Biochemist: The target is butyrophilin subfamily 3 member A2-like, from a eutherian mammal, and the binder is a minibinder.
Target sequence: MEDCCRGFLLSHLSYLLLLFQLPAGGSAEEFIVIGPSEPIVAVLGGDITLPCRVSPVMDVENMELRWFRSKFSEAVFIYQNQREQREEQLAQYRGRTSLVKDFLTQGEAAVRIHNVQAFDNGLYTCFFRKGIFYEEAGLELKVAGGLLMYI
Starting binder sequence: DLAERIVARVKRILAPAARDPDLIPHAIDATHGAFKYLQGEMKRLQRELKTAGGDRRREIERELRKLASMTEWVVGNLDAPSARLRRVNAAAQ

Predicted starting complex, target first:
Amino acid sequence: MEDCCRGFLLSHLSYLLLLFQLPAGGSAEEFIVIGPSEPIVAVLGGDITLPCRVSPVMDVENMELRWFRSKFSEAVFIYQNQREQREEQLAQYRGRTSLVKDFLTQGEAAVRIHNVQAFDNGLYTCFFRKGIFYEEAGLELKVAGGLLMYI
Amino acid sequence: DLAERIVARVKRILAPAARDPDLIPHAIDATHGAFKYLQGEMKRLQRELKTAGGDRRREIERELRKLASMTEWVVGNLDAPSARLRRVNAAAQ
Repeated sequence: MEDCCRGFLLSHLSYLLLLFQLPAGGSAEEFIVIGPSEPIVAVLGGDITLPCRVSPVMDVENMELRWFRSKFSEAVFIYQNQREQREEQLAQYRGRTSLVKDFLTQGEAAVRIHNVQAFDNGLYTCFFRKGIFYEEAGLELKVAGGLLMYI
Repeated sequence: DLAERIVARVKRILAPAARDPDLIPHAIDATHGAFKYLQGEMKRLQRELKTAGGDRRREIERELRKLASMTEWVVGNLDAPSARLRRVNAAAQ
């Protein structure tokens, strides 16, 4: 009796739902993240889009979304609480990135990078989180027109 | 228990990061690493649960509740270091 009451007193609705769903595999929370199948090619000085999506199709509007470089703290773009979080972004991306929101309810999200620079070349990770569950996918951006990037 | 040691390590990293903004990126990365490990363990046990019965099933359910609780703590602290970094960066403007 006390353990049941303590459980309800110590948790809010999301904790309660979690406790009843985890043993069943949490099918509403089970998803994968899919990035591009091939490297994305951008032209130096142009604009490019870094797309990711979830499967199965679901609304990601209320998820935390993050694109980052080598480390999670090296953020290219952060979408949290339905807002961009600019202060945590790497300085070289601040003001140059935006989220493509057209298809969030269908599980598609993308970061647009404006005025692509040579240092934008390389690996990125997109991260999608709902509660205590997350998935990630990698993607590669190749910046054309920068000979020094290939040496 | 490796999960408990990983969470304890995150606690030790978070404490100095509260006092030194230069340590906040490291705290964020350590917290993300713990999150990744805990989710991997929950997924492993969830796969085993699909074929488990009897006492083993009950044992797995107990472990999953424990891991979920640890993960909830970790997720809360992932947000907290990020919020502090945002305040520090805003103040520097």
All structures and binding outcomes discussed here are computed predictions, with no laboratory measurement behind them. The first candidate carries R57G, in the binder's helix 3. What happens when that long, charged side chain is removed?

Structural biologist: R57G is computed to be unfavorable, so the starting design remains the incumbent. Neither binder Arg57 nor its glycine replacement has a steady contact with the target, so the loss can't be traced to a broken interaction at this position. The whole pose shifts, and binder Gln39 gains packing on target Phe133, which evidently doesn't compensate. Glycine makes helices more flexible, which may contribute, but the contacts don't settle it.

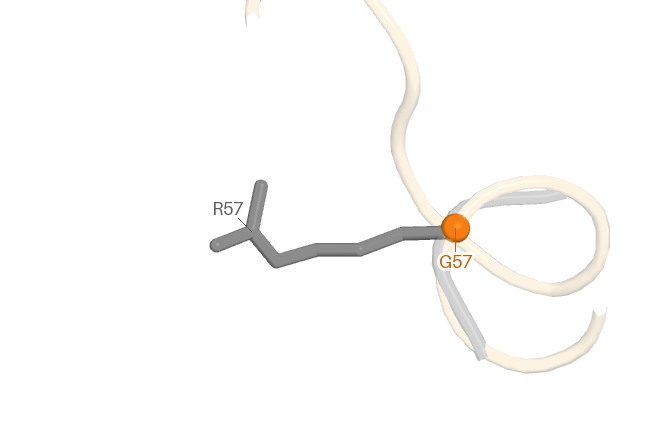
Close-up of R57G, with the old side chain in gray, the new one in orange and the target in blue; no target residue is close enough to be drawn. The close-ups each come from a single predicted structure, whose polar contacts are dashed; a bond that most other predictions lack is treated as absent in the text.

Biochemist: Next is K36W, in helix 2. Binder Lys36 lies against target Tyr134, on a strand. Does a large aromatic side chain suit that spot?

Structural biologist: K36W is predicted to weaken binding by a large margin, and the incumbent stays. Trp36 still packs on target Tyr134, so the local contact survives in name. Elsewhere, binder Phe35 loses target Phe127, and binder Leu78 loses target Phe72. A likely reading is that the bulk of tryptophan costs more in neighboring contacts than its aromatic ring returns. It also removes a positive charge from a region near target Glu135 and Glu136.

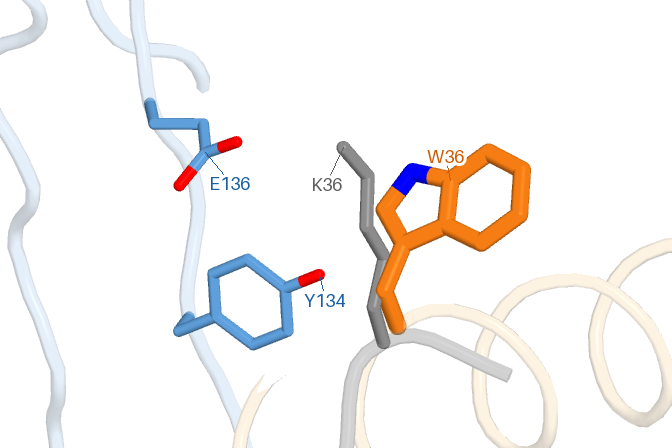
Close-up of K36W, with target residues Tyr134 and Glu136 drawn.

Biochemist: Q39E is a much smaller change, also in helix 2. Binder Gln39 packs on target Tyr134 and hydrogen-bonds to that residue's backbone. What does a negative charge do there?

Structural biologist: Predicted affinity falls sharply, so Q39E isn't carried forward. Glu39 keeps the packing on target Tyr134 but loses the hydrogen bond to its backbone. Binder Leu78 also loses target Phe72. Binder Lys36 gains a salt bridge with target Glu136, yet the candidate still does far worse. The probable problem is charge: the new glutamate sits near a strand that already carries target Glu135 and Glu136.

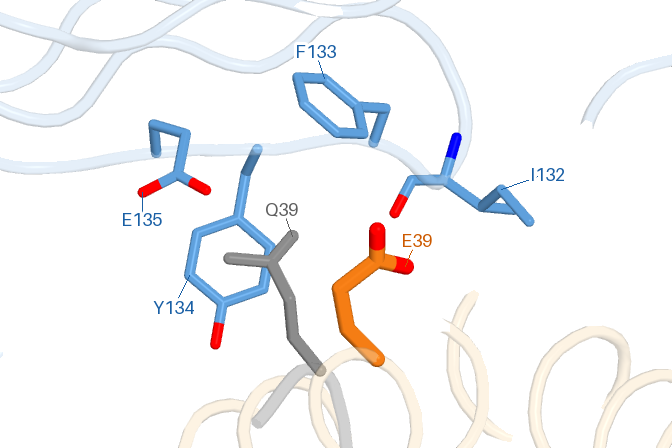
Close-up of Q39E, with target residues Ile132, Phe133, Tyr134 and Glu135 drawn.

Biochemist: H32F replaces a polar aromatic with a purely hydrophobic one in helix 2. Binder His32 packs on target Phe72 and hydrogen-bonds to target Glu136. Is that hydrogen bond worth keeping?

Structural biologist: H32F outperforms the incumbent in silico and takes its place. Phe32 gives up the hydrogen bond to target Glu136, but it now packs on target Phe72, Phe127 and Tyr134. Binder Val75 loses its contact with target Ile132, a cost the candidate evidently absorbs. The inference is that a hydrophobic aromatic fits this cluster of target aromatic rings better than histidine does.

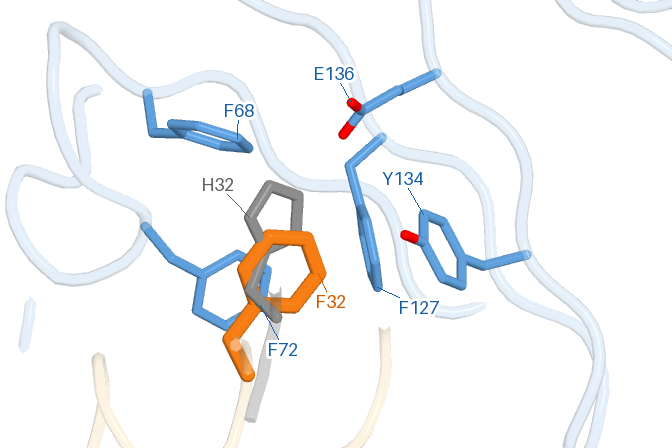
Close-up of H32F, with target residues Phe68, Phe72, Phe127, Tyr134 and Glu136 drawn.

Biochemist: With Phe32 in the incumbent, consider P25R, in helix 2. Binder Pro25 only grazes target Ser73, in a loop. Can a longer side chain make more of that edge?

Structural biologist: P25R underperforms the incumbent in silico, and the design is left as it was. Arg25 does pack on target Ser73, so contact increases. It also brings a positive charge close to target Arg94, and that repulsion may be part of the cost.

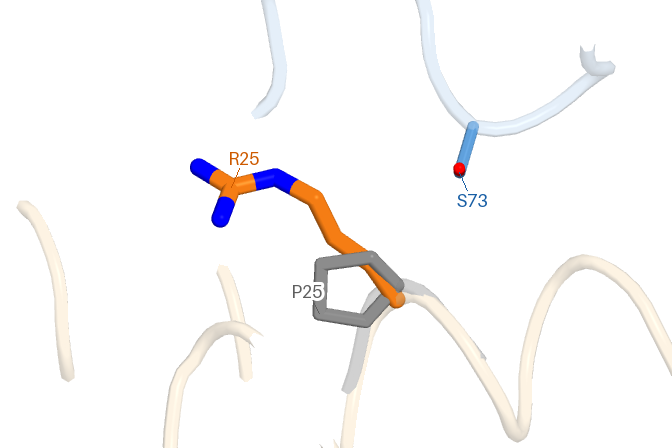
Close-up of P25R, with target residue Ser73 drawn.

Biochemist: I28V trims one carbon from a helix 2 side chain that packs on target Phe72 and Ser73. Does the smaller residue still fill the space?

Structural biologist: I28V is predicted to be harmless: it performs about as well as the incumbent, which is retained. Val28 packs on the same two target residues. Both side chains are hydrophobic and similar in size, which probably explains why so little changes.

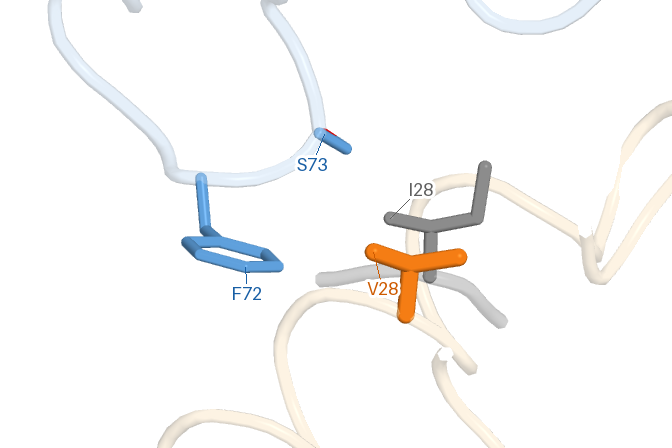
Close-up of I28V, with target residues Phe72 and Ser73 drawn.

Biochemist: P25Y returns to position 25, this time with a large side chain and no charge. Does that avoid the difficulty seen with arginine?

Structural biologist: It is still predicted to be harmful, and the incumbent stands. Tyr25 packs on target Ser73, as Arg25 did, while binder Glu72 loses its contact with target Ile132. Because tyrosine brings no positive charge, repulsion from target Arg94 can't be the whole story at this position. The two results together suggest that extra bulk against target Ser73 doesn't pay.

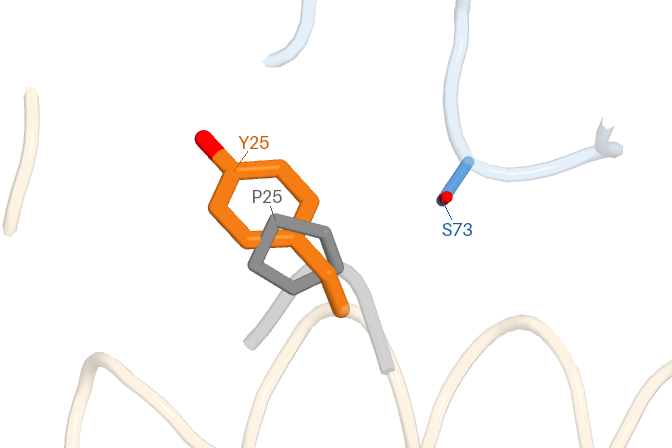
Close-up of P25Y, with target residue Ser73 drawn.

Biochemist: D79L is in helix 3. Binder Asp79 hydrogen-bonds to target Gln80 but sits close to target Glu64, another negative charge. Is a neutral, hydrophobic residue an improvement?

Structural biologist: D79L is computed to be unfavorable and is set aside. Leu79 removes the like-charge pair and packs on target Phe72 and Arg129, but the hydrogen bond to target Gln80 disappears and the pose shifts. The likely cost is polarity, since leucine can't replace that hydrogen bond among polar and charged target residues.

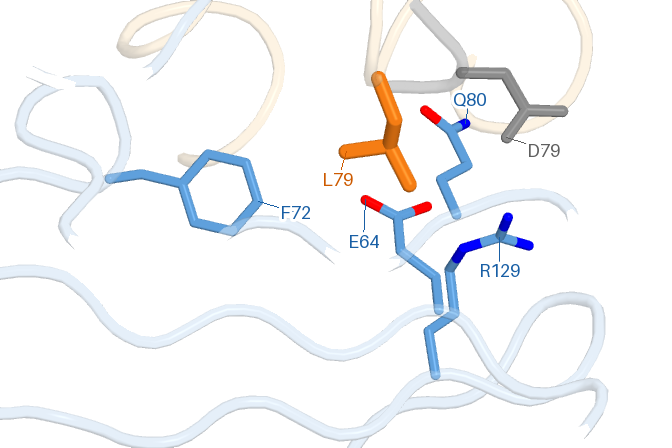
Close-up of D79L, with target residues Glu64, Phe72, Gln80 and Arg129 drawn.

Biochemist: D79S also removes the negative charge, but leaves a small polar side chain. How does that compare?

Structural biologist: Predicted affinity barely moves, so D79S doesn't displace the incumbent. Ser79 hydrogen-bonds to both target Glu64 and target Gln80. Set beside the leucine result, this suggests that position 79 needs polarity more than it needs a negative charge.

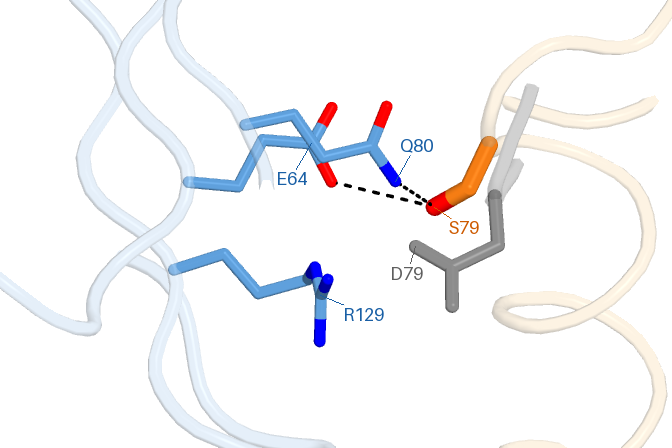
Close-up of D79S, with target residues Glu64, Gln80 and Arg129 drawn.

Biochemist: Q46Y places an aromatic ring in helix 2, where binder Gln46 makes only marginal contact with target Leu19. Does it find a partner?

Structural biologist: It finds contacts, but the mutation is predicted to be neutral overall, and the incumbent holds. Tyr46 packs on target Ala28 and Phe133. Binder Gln39 also reaches target Phe133, and binder Lys43 packs on target Glu29. Why these additions bring no predicted gain isn't clear from the contacts.

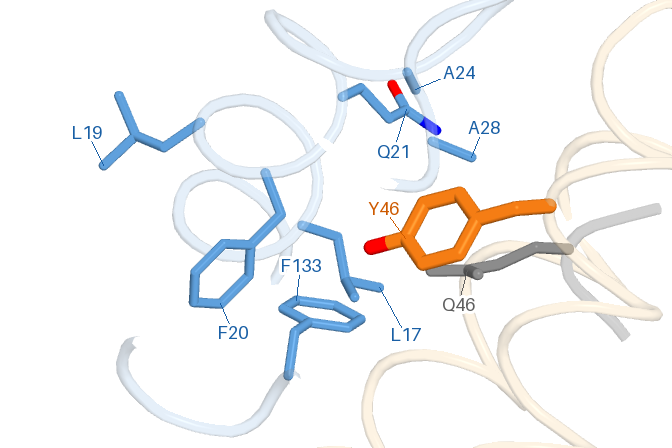
Close-up of Q46Y, with target residues Leu17, Leu19, Phe20, Gln21, Ala24, Ala28 and Phe133 drawn.

Biochemist: K43N shortens a helix 2 side chain and removes its charge. Binder Lys43 forms a salt bridge with target Glu135. Can a neutral polar residue stand in for it?

Structural biologist: K43N is predicted to weaken binding severely, and Lys43 stays in the incumbent. The model doesn't settle on a reliable placement for this candidate, so there are no trustworthy new contacts to describe. Asparagine has no positive charge with which to keep the salt bridge to target Glu135, and that loss is the most plausible reason.

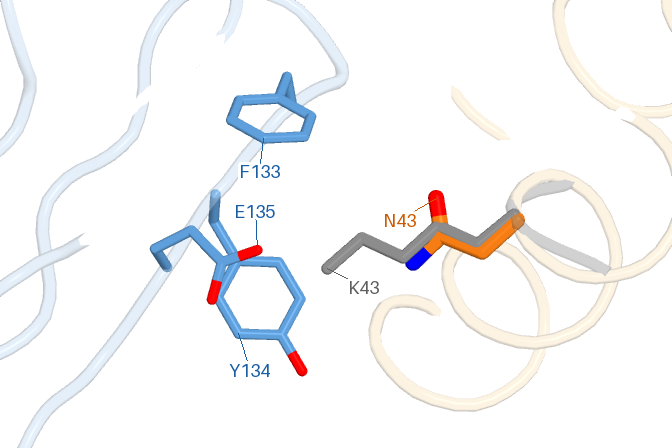
Close-up of K43N, laid onto the earlier design's pose, with target residues Phe133, Tyr134 and Glu135 drawn.

Biochemist: D29L is another exchange of charge for hydrophobicity in helix 2. Binder Asp29 packs on target Lys71 and Ser73, and hydrogen-bonds to Ser73 and to the backbone of Phe72 and Ser73. What is left with leucine?

Structural biologist: D29L fares far worse than the incumbent in silico and is dropped. Again the predicted pose is too uncertain for its contacts to be read. Leucine's side chain can't form the hydrogen bonds that aspartate makes with this loop, nor offer a negative charge near target Lys71, so lost polar interactions probably account for the drop.

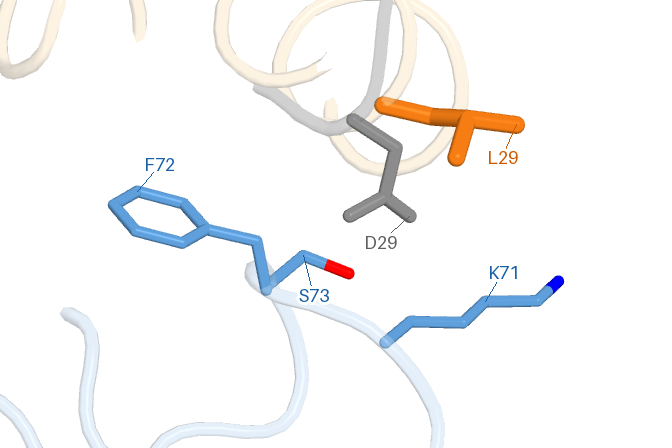
Close-up of D29L, laid onto the earlier design's pose, with target residues Lys71, Phe72 and Ser73 drawn.

Biochemist: P81Q replaces a helix 3 proline that packs on target Glu88. What does a flexible polar side chain do there?

Structural biologist: P81Q is predicted to strengthen binding, and it joins Phe32 in a new incumbent. Gln81 itself has no steady target contact, so the packing on target Glu88 is lost. The gains lie elsewhere: binder Lys36 forms a salt bridge with target Glu136, binder Val75 packs on target Ile132, and binder Ser82 hydrogen-bonds to target Arg66. Binder Phe35 loses target Phe127. Those gains may explain the improvement, but how the mutation produces them isn't shown.

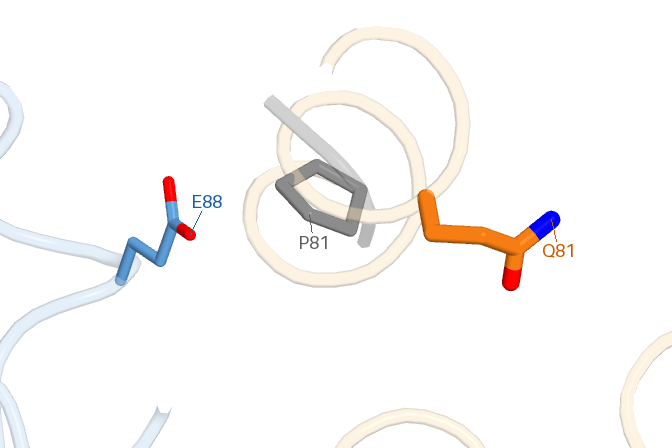
Close-up of P81Q, with target residue Glu88 drawn.

Biochemist: P16A removes another proline, this one in helix 1. Does the same kind of change help here?

Structural biologist: No; P16A comes out level with the incumbent, which is kept. Neither Pro16 nor Ala16 has a steady target contact. Binder Asp79 gains a hydrogen bond to target Gln80, without a predicted benefit. Distance from the target fits the small effect.

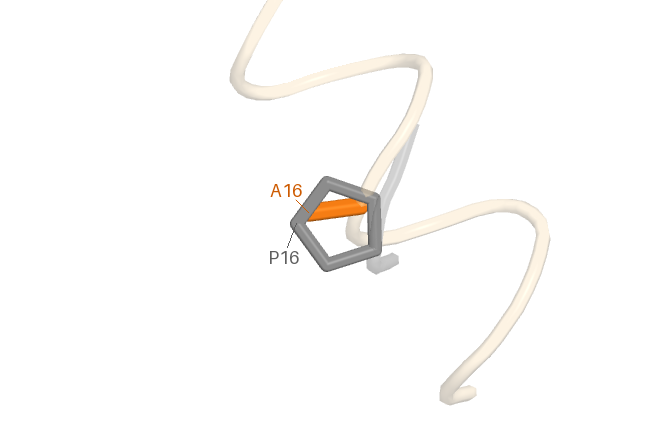
Close-up of P16A, with no target residue close enough to be drawn.

Biochemist: Q39T revisits position 39 with a shorter, uncharged polar residue. Can it do without glutamine's hydrogen bond to the backbone of target Tyr134?

Structural biologist: Apparently so: Q39T is computed to be about as favorable as the incumbent, though not better, so Gln39 remains. Thr39 loses that hydrogen bond but still packs on target Tyr134. Elsewhere, binder Phe35 packs on target Phe127, Gln46 on target Leu22 and Leu64 on target Leu18, which may offset the loss. Glutamate lost the same hydrogen bond and did far worse, so its charge looks like the larger problem.

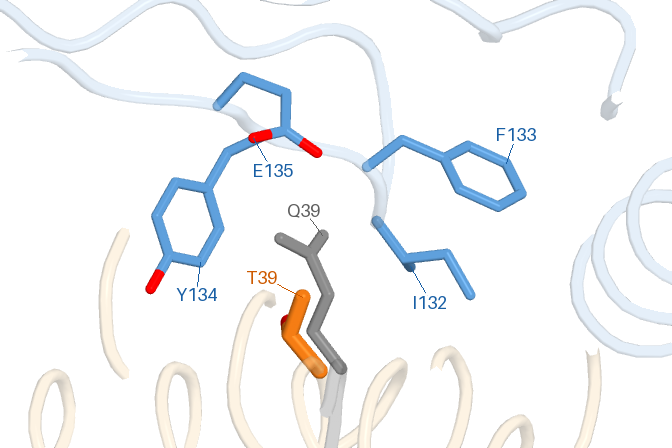
Close-up of Q39T, with target residues Ile132, Phe133, Tyr134 and Glu135 drawn.

Biochemist: Which design stands at the end, and how does it compare with the start?

Structural biologist: The best design carries H32F/P81Q, and its predicted affinity is far above that of the starting design.
Final binder sequence: DLAERIVARVKRILAPAARDPDLIPHAIDATFGAFKYLQGEMKRLQRELKTAGGDRRREIERELRKLASMTEWVVGNLDAQSARLRRVNAAAQ

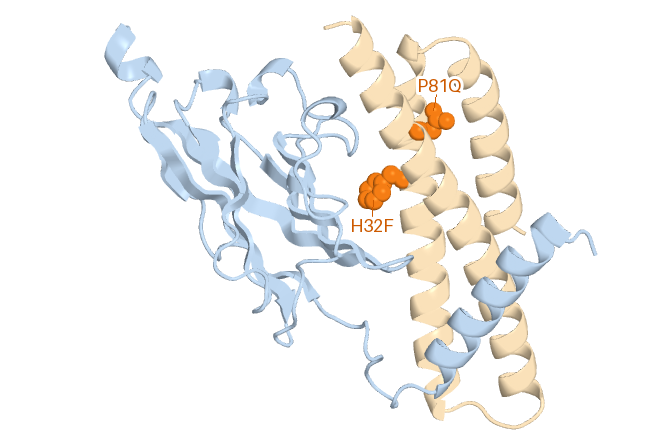
The whole final complex, with the target in pale blue, the binder in pale orange, and the side chains that differ from the start, at positions 32 and 81, as orange spheres.

Biochemist: What, then, does this target want from a binder?

Structural biologist: The predictions favor a helix 2 that combines a hydrophobic aromatic with well-placed charges. Phe32 suits the target's Phe72, Phe127 and Tyr134, and a medium-sized hydrophobic residue, isoleucine or valine, serves at position 28. Asp29 should keep its polar contacts with the loop at target Lys71 to Ser73. Lys43 should keep its positive charge facing target Glu135. Lys36 is better left as lysine than made into tryptophan, and in the final model it also pairs with target Glu136. Position 39 tolerates glutamine or threonine, but not glutamate beside that acidic strand.

In helix 3, position 79 favors a polar residue, aspartate or serine, over leucine. Glutamine is preferred to proline at position 81, though for indirect and uncertain reasons. What to avoid is added bulk at position 25, negative charge near target Glu135 and Glu136, and hydrophobic replacements for Asp29 or Asp79. R57G is a reminder that a residue without target contacts can still matter, while new contacts, as with Q46Y, don't guarantee a predicted gain.